Redesigning a minibinder against a Streptomyces SnoaL-like domain protein

The target was a SnoaL-like domain protein from an unclassified Streptomyces.

Target sequence: MYLAYAYLNATEYDAFGSLLDEDVSVHLPGEESVRGKDSVMWLEFSRDLVYSLESVWTTPGGVFVTGVVHPRTDSAGAVGFVDILTFSPCGLLLTRKRFHAEPPGVNHPLTVGESSGFQQKFRTRVGQLFRRWTPC

Starting binder sequence: SAFEEARDRIFIRMLRVLDRAFAAVDRDPSLEPELDRLLDRFFDVYDGLFDRPSVAGLRESNRLLDRVERVI

A model of the two together, with the target as the first chain:
Amino acid sequence: MYLAYAYLNATEYDAFGSLLDEDVSVHLPGEESVRGKDSVMWLEFSRDLVYSLESVWTTPGGVFVTGVVHPRTDSAGAVGFVDILTFSPCGLLLTRKRFHAEPPGVNHPLTVGESSGFQQKFRTRVGQLFRRWTPC
Amino acid sequence: SAFEEARDRIFIRMLRVLDRAFAAVDRDPSLEPELDRLLDRFFDVYDGLFDRPSVAGLRESNRLLDRVERVI
């Protein structure tokens, strides 16, 4: 999962493509879905974006990634993002839905593995909502 | 649809509010009972929007997140 964004940051698009299911689809805000491994690799090559990840939420149904993204040539144009990722049974990226969010404020620390009962409860509830969110 | 877009924006907001709520309870455990109650209600209301879409449910979801933010 971190690996996909690391490959994009490093412009390693063939390596990025190795993480994609053949039937991968990407949903960008306000745009039609892009489907197919080659089309998605081409999309990422043409967008040439740089990612700074803030948090990752792992659930049985998928992964939510939050952070900041900007064009490689325009770091001042950074925007906040959330990606919702699902994976094939083989562990390859199957769907990626992008949302834009407010740029991160202060106090967006990396998630540490301290899990209280309170925190565990609501992480579980996020995962349960994910089933309603994804197309099944 | 415009309803689904509004619902999705609340989901994204909820993720960020939860991170802040978790941090707040770590700093001050006495906040947990009220945040637990508010968040339980938020999830019940928000989950219901998938079965019964409504503008009132969107507003209540946002209002509950507003209340959580006032606690933290």

All structures and effects described here came from computation, and none was measured in the laboratory.

The first mutant, with the binder swaps E32->V, F50->L and D51->Y in helix 2, was predicted to bind about as well as the starting design. V32 kept the contact with target F118. L50 still touched target R132 but no longer reached W133, and Y51 lay against R132 where aspartate had formed a salt bridge. New contacts elsewhere, including a hydrogen bond from binder D19 to target T66, may have offset these losses. The starting design remained the parent sequence, the best design so far and the basis for the next mutant.

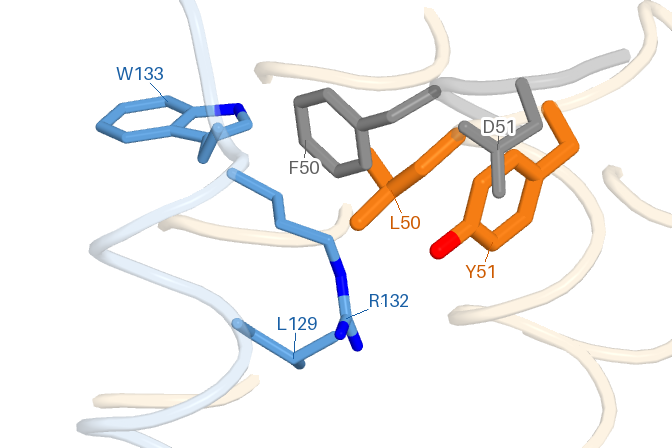
F50->L and D51->Y near target L129, R132 and W133, with old side chains in gray, new ones in orange and target residues in blue. Here and below, any dashes link polar atoms that lie close in one sampled model; the text follows the consensus of the predictions, so the two can differ.

Combining F11->W, L35->K and F43->Y gave a mutant predicted to bind far worse, with no reliable placement on the target. In the parent sequence, F11 rested against target F64, L129 and W133, L35 against F118, and F43 against F122, R125, V126 and L129. Extra bulk, a charge or a hydroxyl could each have disturbed this largely nonpolar surface, but their effects could not be separated.

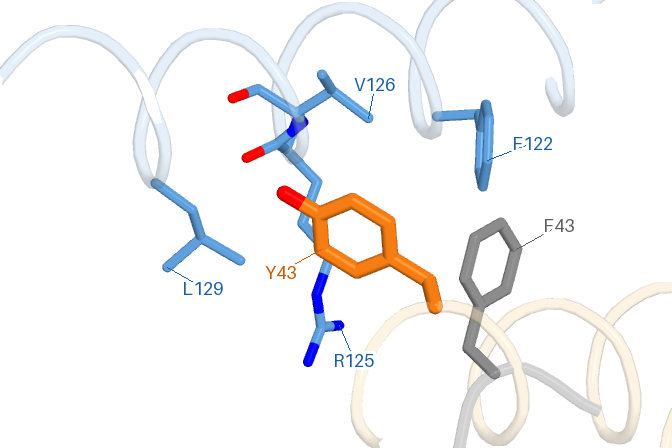
F43->Y beside target F122, R125, V126 and L129.

The mutant carrying L15->A, A21->I and E32->K was predicted to bind worse, and its position on the target was uncertain. Binder L15 had contacted target F64 and V126, while E32 lay against target F118 and A21 only grazed it. Shortening the leucine may have left a hydrophobic gap, although the other swaps could have contributed.

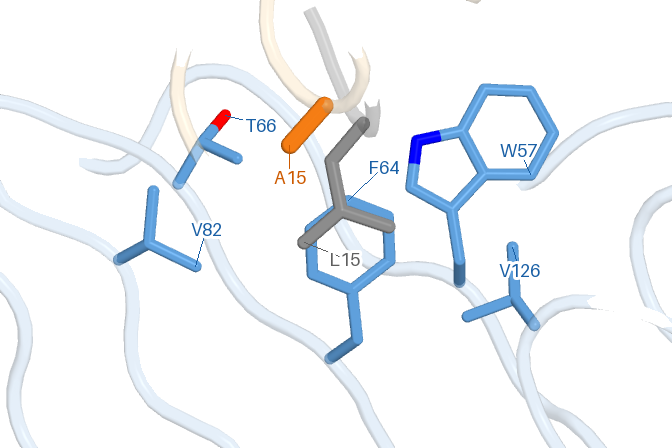
L15->A with target W57, F64, T66, V82 and V126.

With I12->A alone, in helix 1, the binder was predicted to bind better. Isoleucine had pressed against target V82 and F99, whereas alanine met A101. Binder L18 gained contact with target F122, and binder D8 stopped packing against target W133. The smaller side chain may have let the helix settle more comfortably, and alanine also favors helices more than the beta-branched isoleucine does. This mutant became the parent sequence.

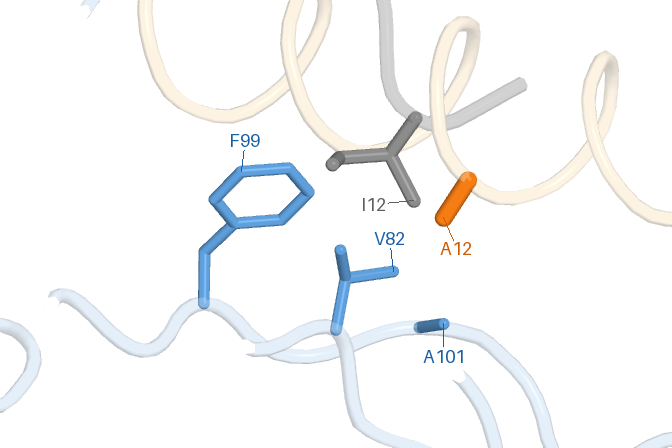
I12->A near target V82, F99 and A101.

The L15->N mutant was predicted to bind far worse. Leucine had sat among target W57, F64, T66 and V126, and with asparagine no dependable complex emerged. The two side chains are similar in size, so the likely cause was polarity: an amide is costly to bury unless its hydrogen bonds to water are replaced.

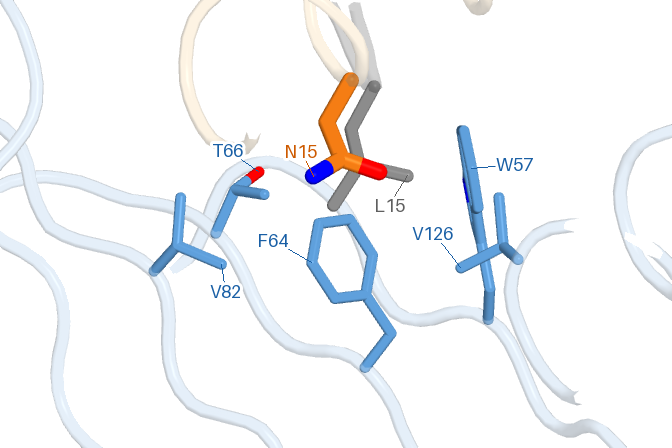
L15->N among target W57, F64, T66, V82 and V126.

Predicted binding was essentially unchanged by R9->G in helix 1. Arginine had only brushed target H100, and glycine made no lasting contact, so there was apparently little to lose. The parent sequence kept R9.

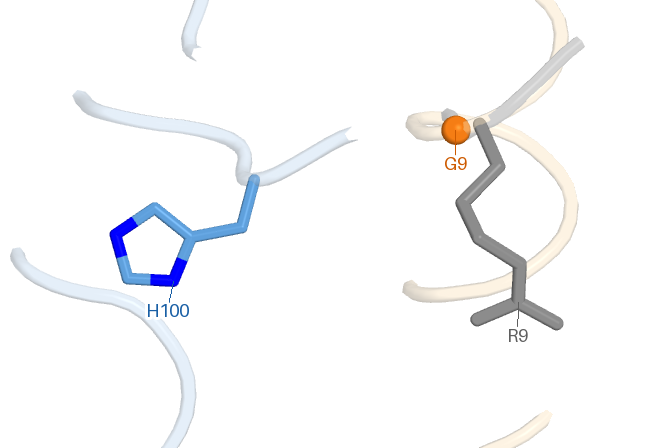
R9->G beside target H100.

The paired swaps V25->I and D26->S also left predicted binding about the same. Isoleucine touched target F118 as valine had, while serine gave up the aspartate's hydrogen bond to target Q119. Either both changes mattered little or they cancelled, and neither was carried forward.

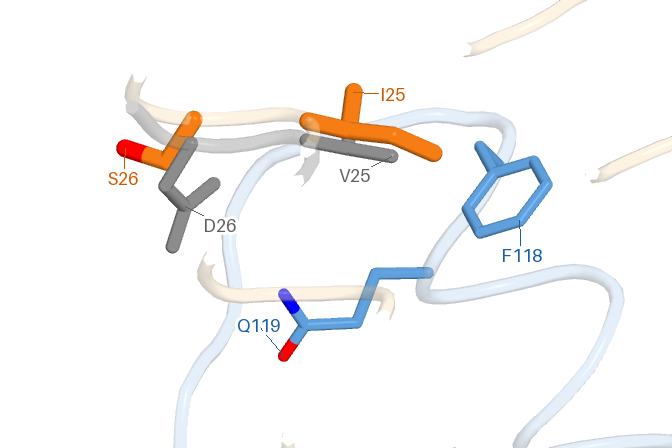
V25->I and D26->S near target F118 and Q119.

After F43->Q, the binder was predicted to bind worse. Glutamine kept the contacts with target F122 and R125 but lost those with V126 and L129. Elsewhere, binder M14 reached target L129, and binder R16 lost its hydrogen bond to the backbone of target E102. A polar amide was probably a poor cover for this hydrophobic face of the target helix.

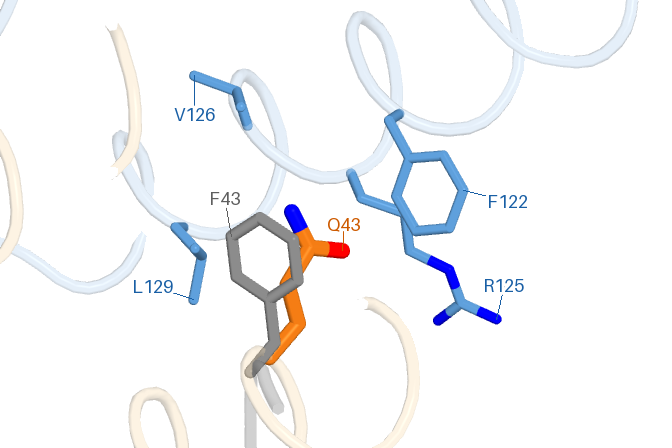
F43->Q facing target F122, R125, V126 and L129.

The swap D47->L produced a mutant predicted to bind far worse, with no trustworthy bound arrangement. Aspartate had touched target L129 and formed a salt bridge with R132. The lost charge pair or an awkward fit of the branched leucine might have played a part, but the contacts alone did not explain so large a drop.

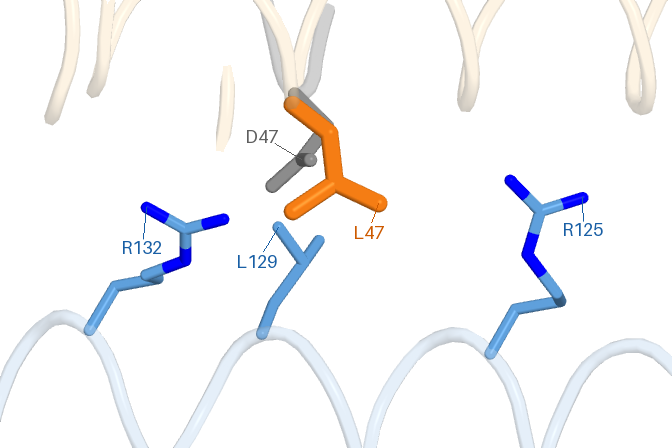
D47->L near target R125, L129 and R132.

The L18->F mutant was predicted to bind worse. Leucine had contacted target W57 and F122, whereas phenylalanine lay against F118 and F122. Binder M14 and L15 both lost touch with target V126, although binder F11 picked it up and other contacts formed. The larger ring seems to have disturbed its neighbors' packing by more than the gains repaid.

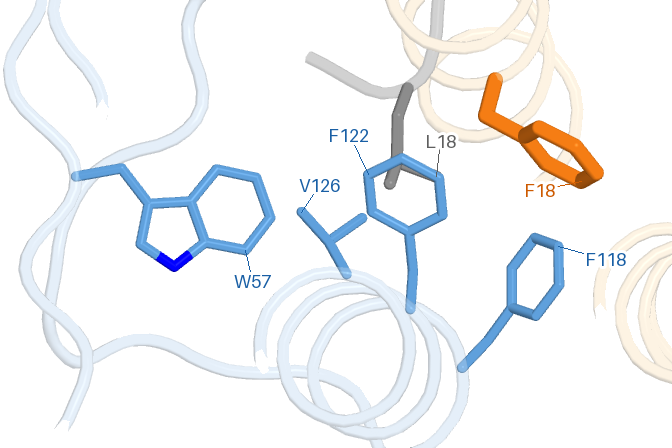
L18->F with target W57, F118, F122 and V126.

With L39->I in helix 2, the binder was predicted to bind worse. Leucine had reached both F118 and F122 of the target. Isoleucine reached only F122, and binder L18 lost its own contact with that ring. Because these isomers are similarly hydrophobic, the result pointed to shape, with a branch nearer the backbone fitting the aromatic pair less well.

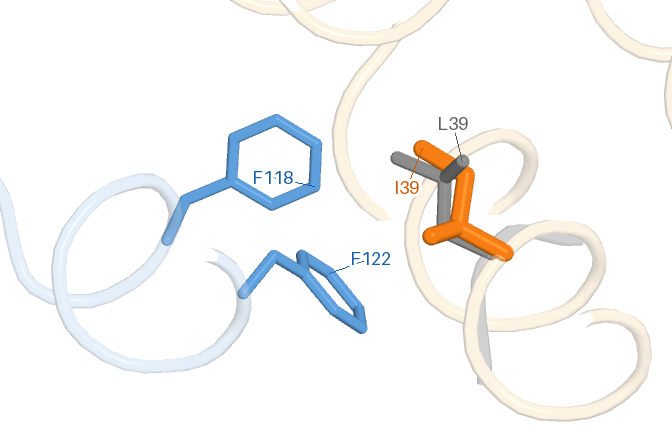
L39->I beside target F118 and F122.

Together, L15->F and L39->E gave a mutant predicted to bind far worse, and it could not be placed with confidence. A larger ring replaced the leucine that had fitted among target W57, F64, T66 and V126, and a carboxylate replaced the one against target F118 and F122. Crowding, burial of a charge, or both could have been responsible.

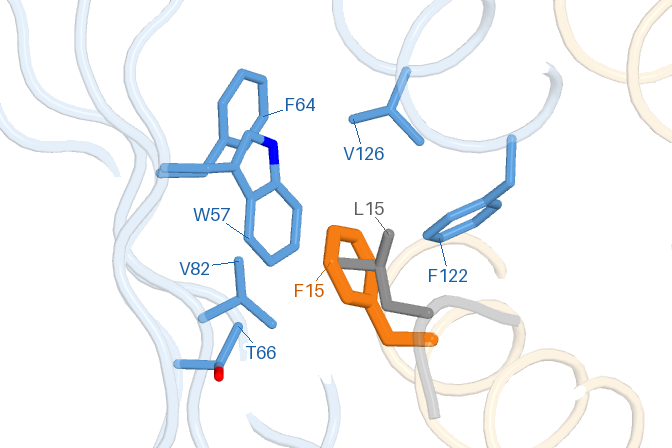
L15->F among target W57, F64, T66, V82, F122 and V126.

The combination of L15->Y, L18->V and D47->K was likewise predicted to bind far worse and yielded no convincing complex. Tyrosine added bulk and a hydroxyl near target W57 and F64, valine shortened a side chain that had spanned target W57 and F122, and lysine put a positive charge where aspartate had paired with target R132. No single swap could be blamed, though every mutant that replaced binder L15 had fared poorly.

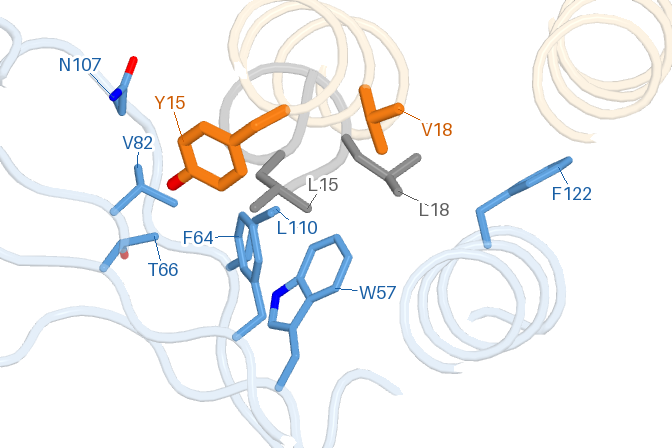
L15->Y and L18->V with target residues including W57, F64, T66 and F122.

The R16->I mutant was predicted to bind better. Arginine had formed a salt bridge with target E54, hydrogen bonded to the backbone of G67 and E102, and touched P104. Isoleucine instead nestled against target T66 and V82. Binder D8 gained a salt bridge with target K97 and packing against W133, and binder F11 reached target I84, while binder L18 lost target F122. A compact nonpolar contact was apparently worth more here than polar bonds, which must repay the cost of shedding water. The swap joined I12->A in the parent sequence.

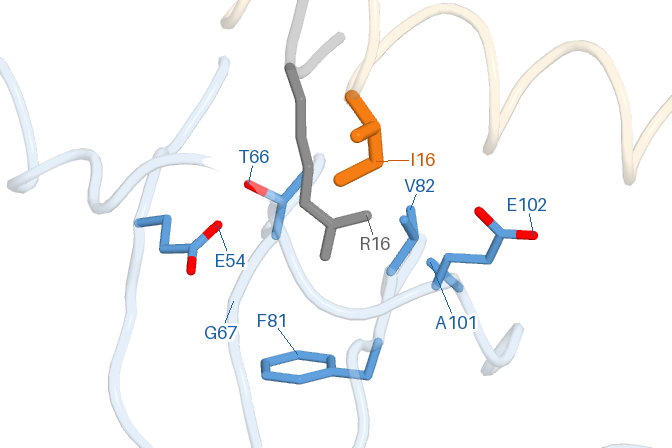
R16->I with target residues including E54, T66, G67, V82 and E102.

With S1->H and F50->W, the binder was predicted to bind better again. Neither residue at position 1 engaged the target consistently. Tryptophan kept the phenylalanine's contacts with target R132 and W133 and extended to L129. Binder D19 gained a hydrogen bond to target W57, while binder D8 lost one to target W133 and binder D47 lost part of its contact with target R132. The broader ring was the more plausible cause, but it was not tested alone. Both swaps entered the parent sequence.

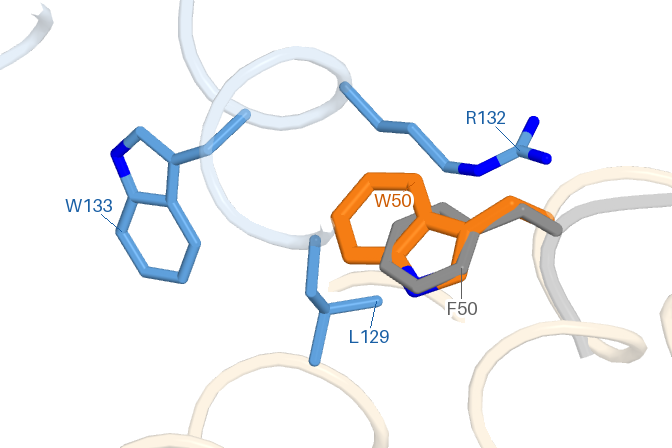
F50->W against target L129, R132 and W133.

The swaps R27->N, F43->M and D47->A made a mutant that was predicted to bind better, and all were kept. Position 27 had no stable target contact before or after. Methionine held on to target F122, R125 and V126 but not L129, and unlike the earlier glutamine it kept the site nonpolar. Alanine gave up the salt bridge to target R132 and only skimmed L129, so that bridge was dispensable in this setting. Binder F11 and L18 gained contact with target V126 and F122, respectively, and binder W50 gained a backbone hydrogen bond to target R132, while binder M14 lost target L129. Smaller side chains may have let the helices seat better, though the credit could not be divided.

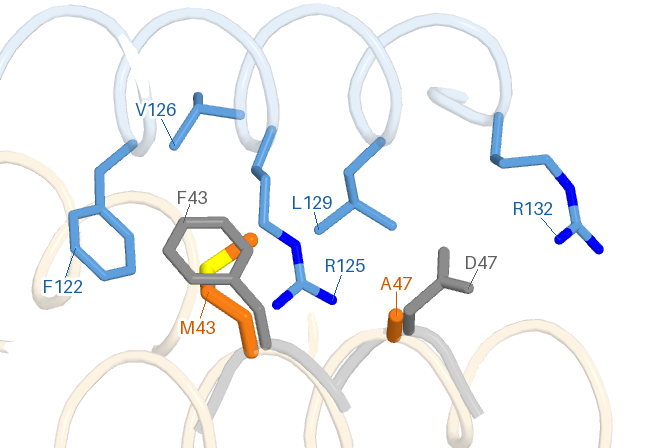
F43->M and D47->A along target F122, R125, V126, L129 and R132.

The charge reversal E5->K gave a mutant predicted to bind worse. Glutamate had formed a salt bridge with target K97, whereas lysine found no steady partner, and binder I16 lost contact with target T66. The swap probably turned an attraction into a repulsion, and the parent sequence kept E5.

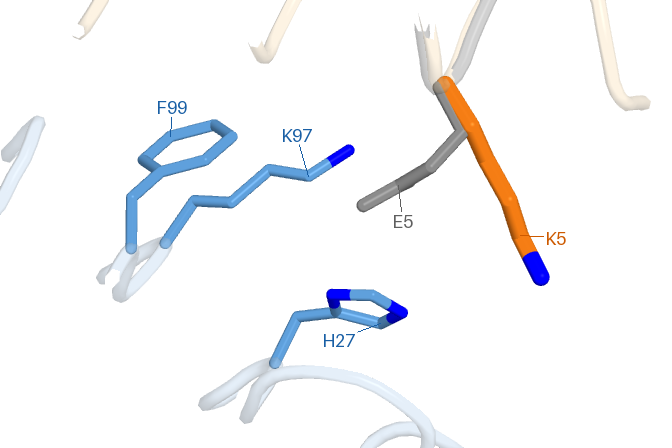
E5->K near target H27, K97 and F99.

The best design overall carried S1->H, I12->A, R16->I, R27->N, F43->M, D47->A and F50->W, and it was predicted to bind far better than the starting design, in a confidently modelled complex.

Final binder sequence: HAFEEARDRIFARMLIVLDRAFAAVDNDPSLEPELDRLLDRFMDVYAGLWDRPSVAGLRESNRLLDRVERVI

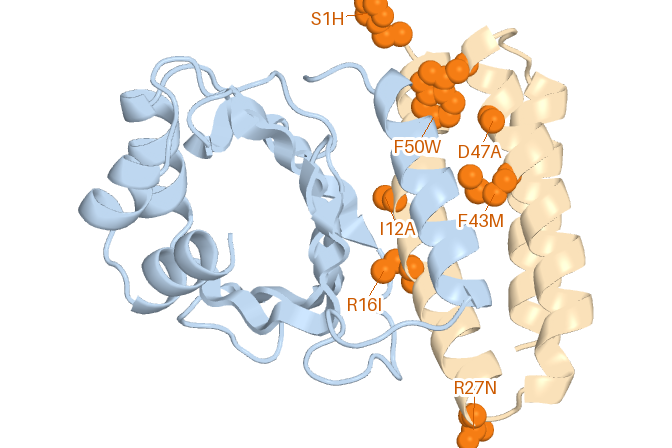
The final complex, with the target in pale blue, the binder in pale orange and side chains that differ from the start as orange spheres.

The predictions favored a closely fitted hydrophobic face built from two binder helices. On helix 1, F11, L15, L18 and F22 covered the target surface around W57, F64, F122 and V126, with leucine preferred at 15 and 18. Near target V82, a small residue suited position 12 and a branched nonpolar one suited 16. On helix 2, the favored design had leucine at 39 against target F118 and F122, nonpolar methionine at 43 together with alanine at 47, and tryptophan at 50 against target L129 and R132.

Around this face, acidic binder residues met basic target residues: E5 and D8 paired with K97, D36 and D40 with K121, D40 and D44 with R125, and D51 with R132. Of these, only E5 was tested alone. The predictions argued against polar amides at 15 or 43, an aromatic ring at 18, beta branching at 39, leucine at 47 and a positive charge at 5.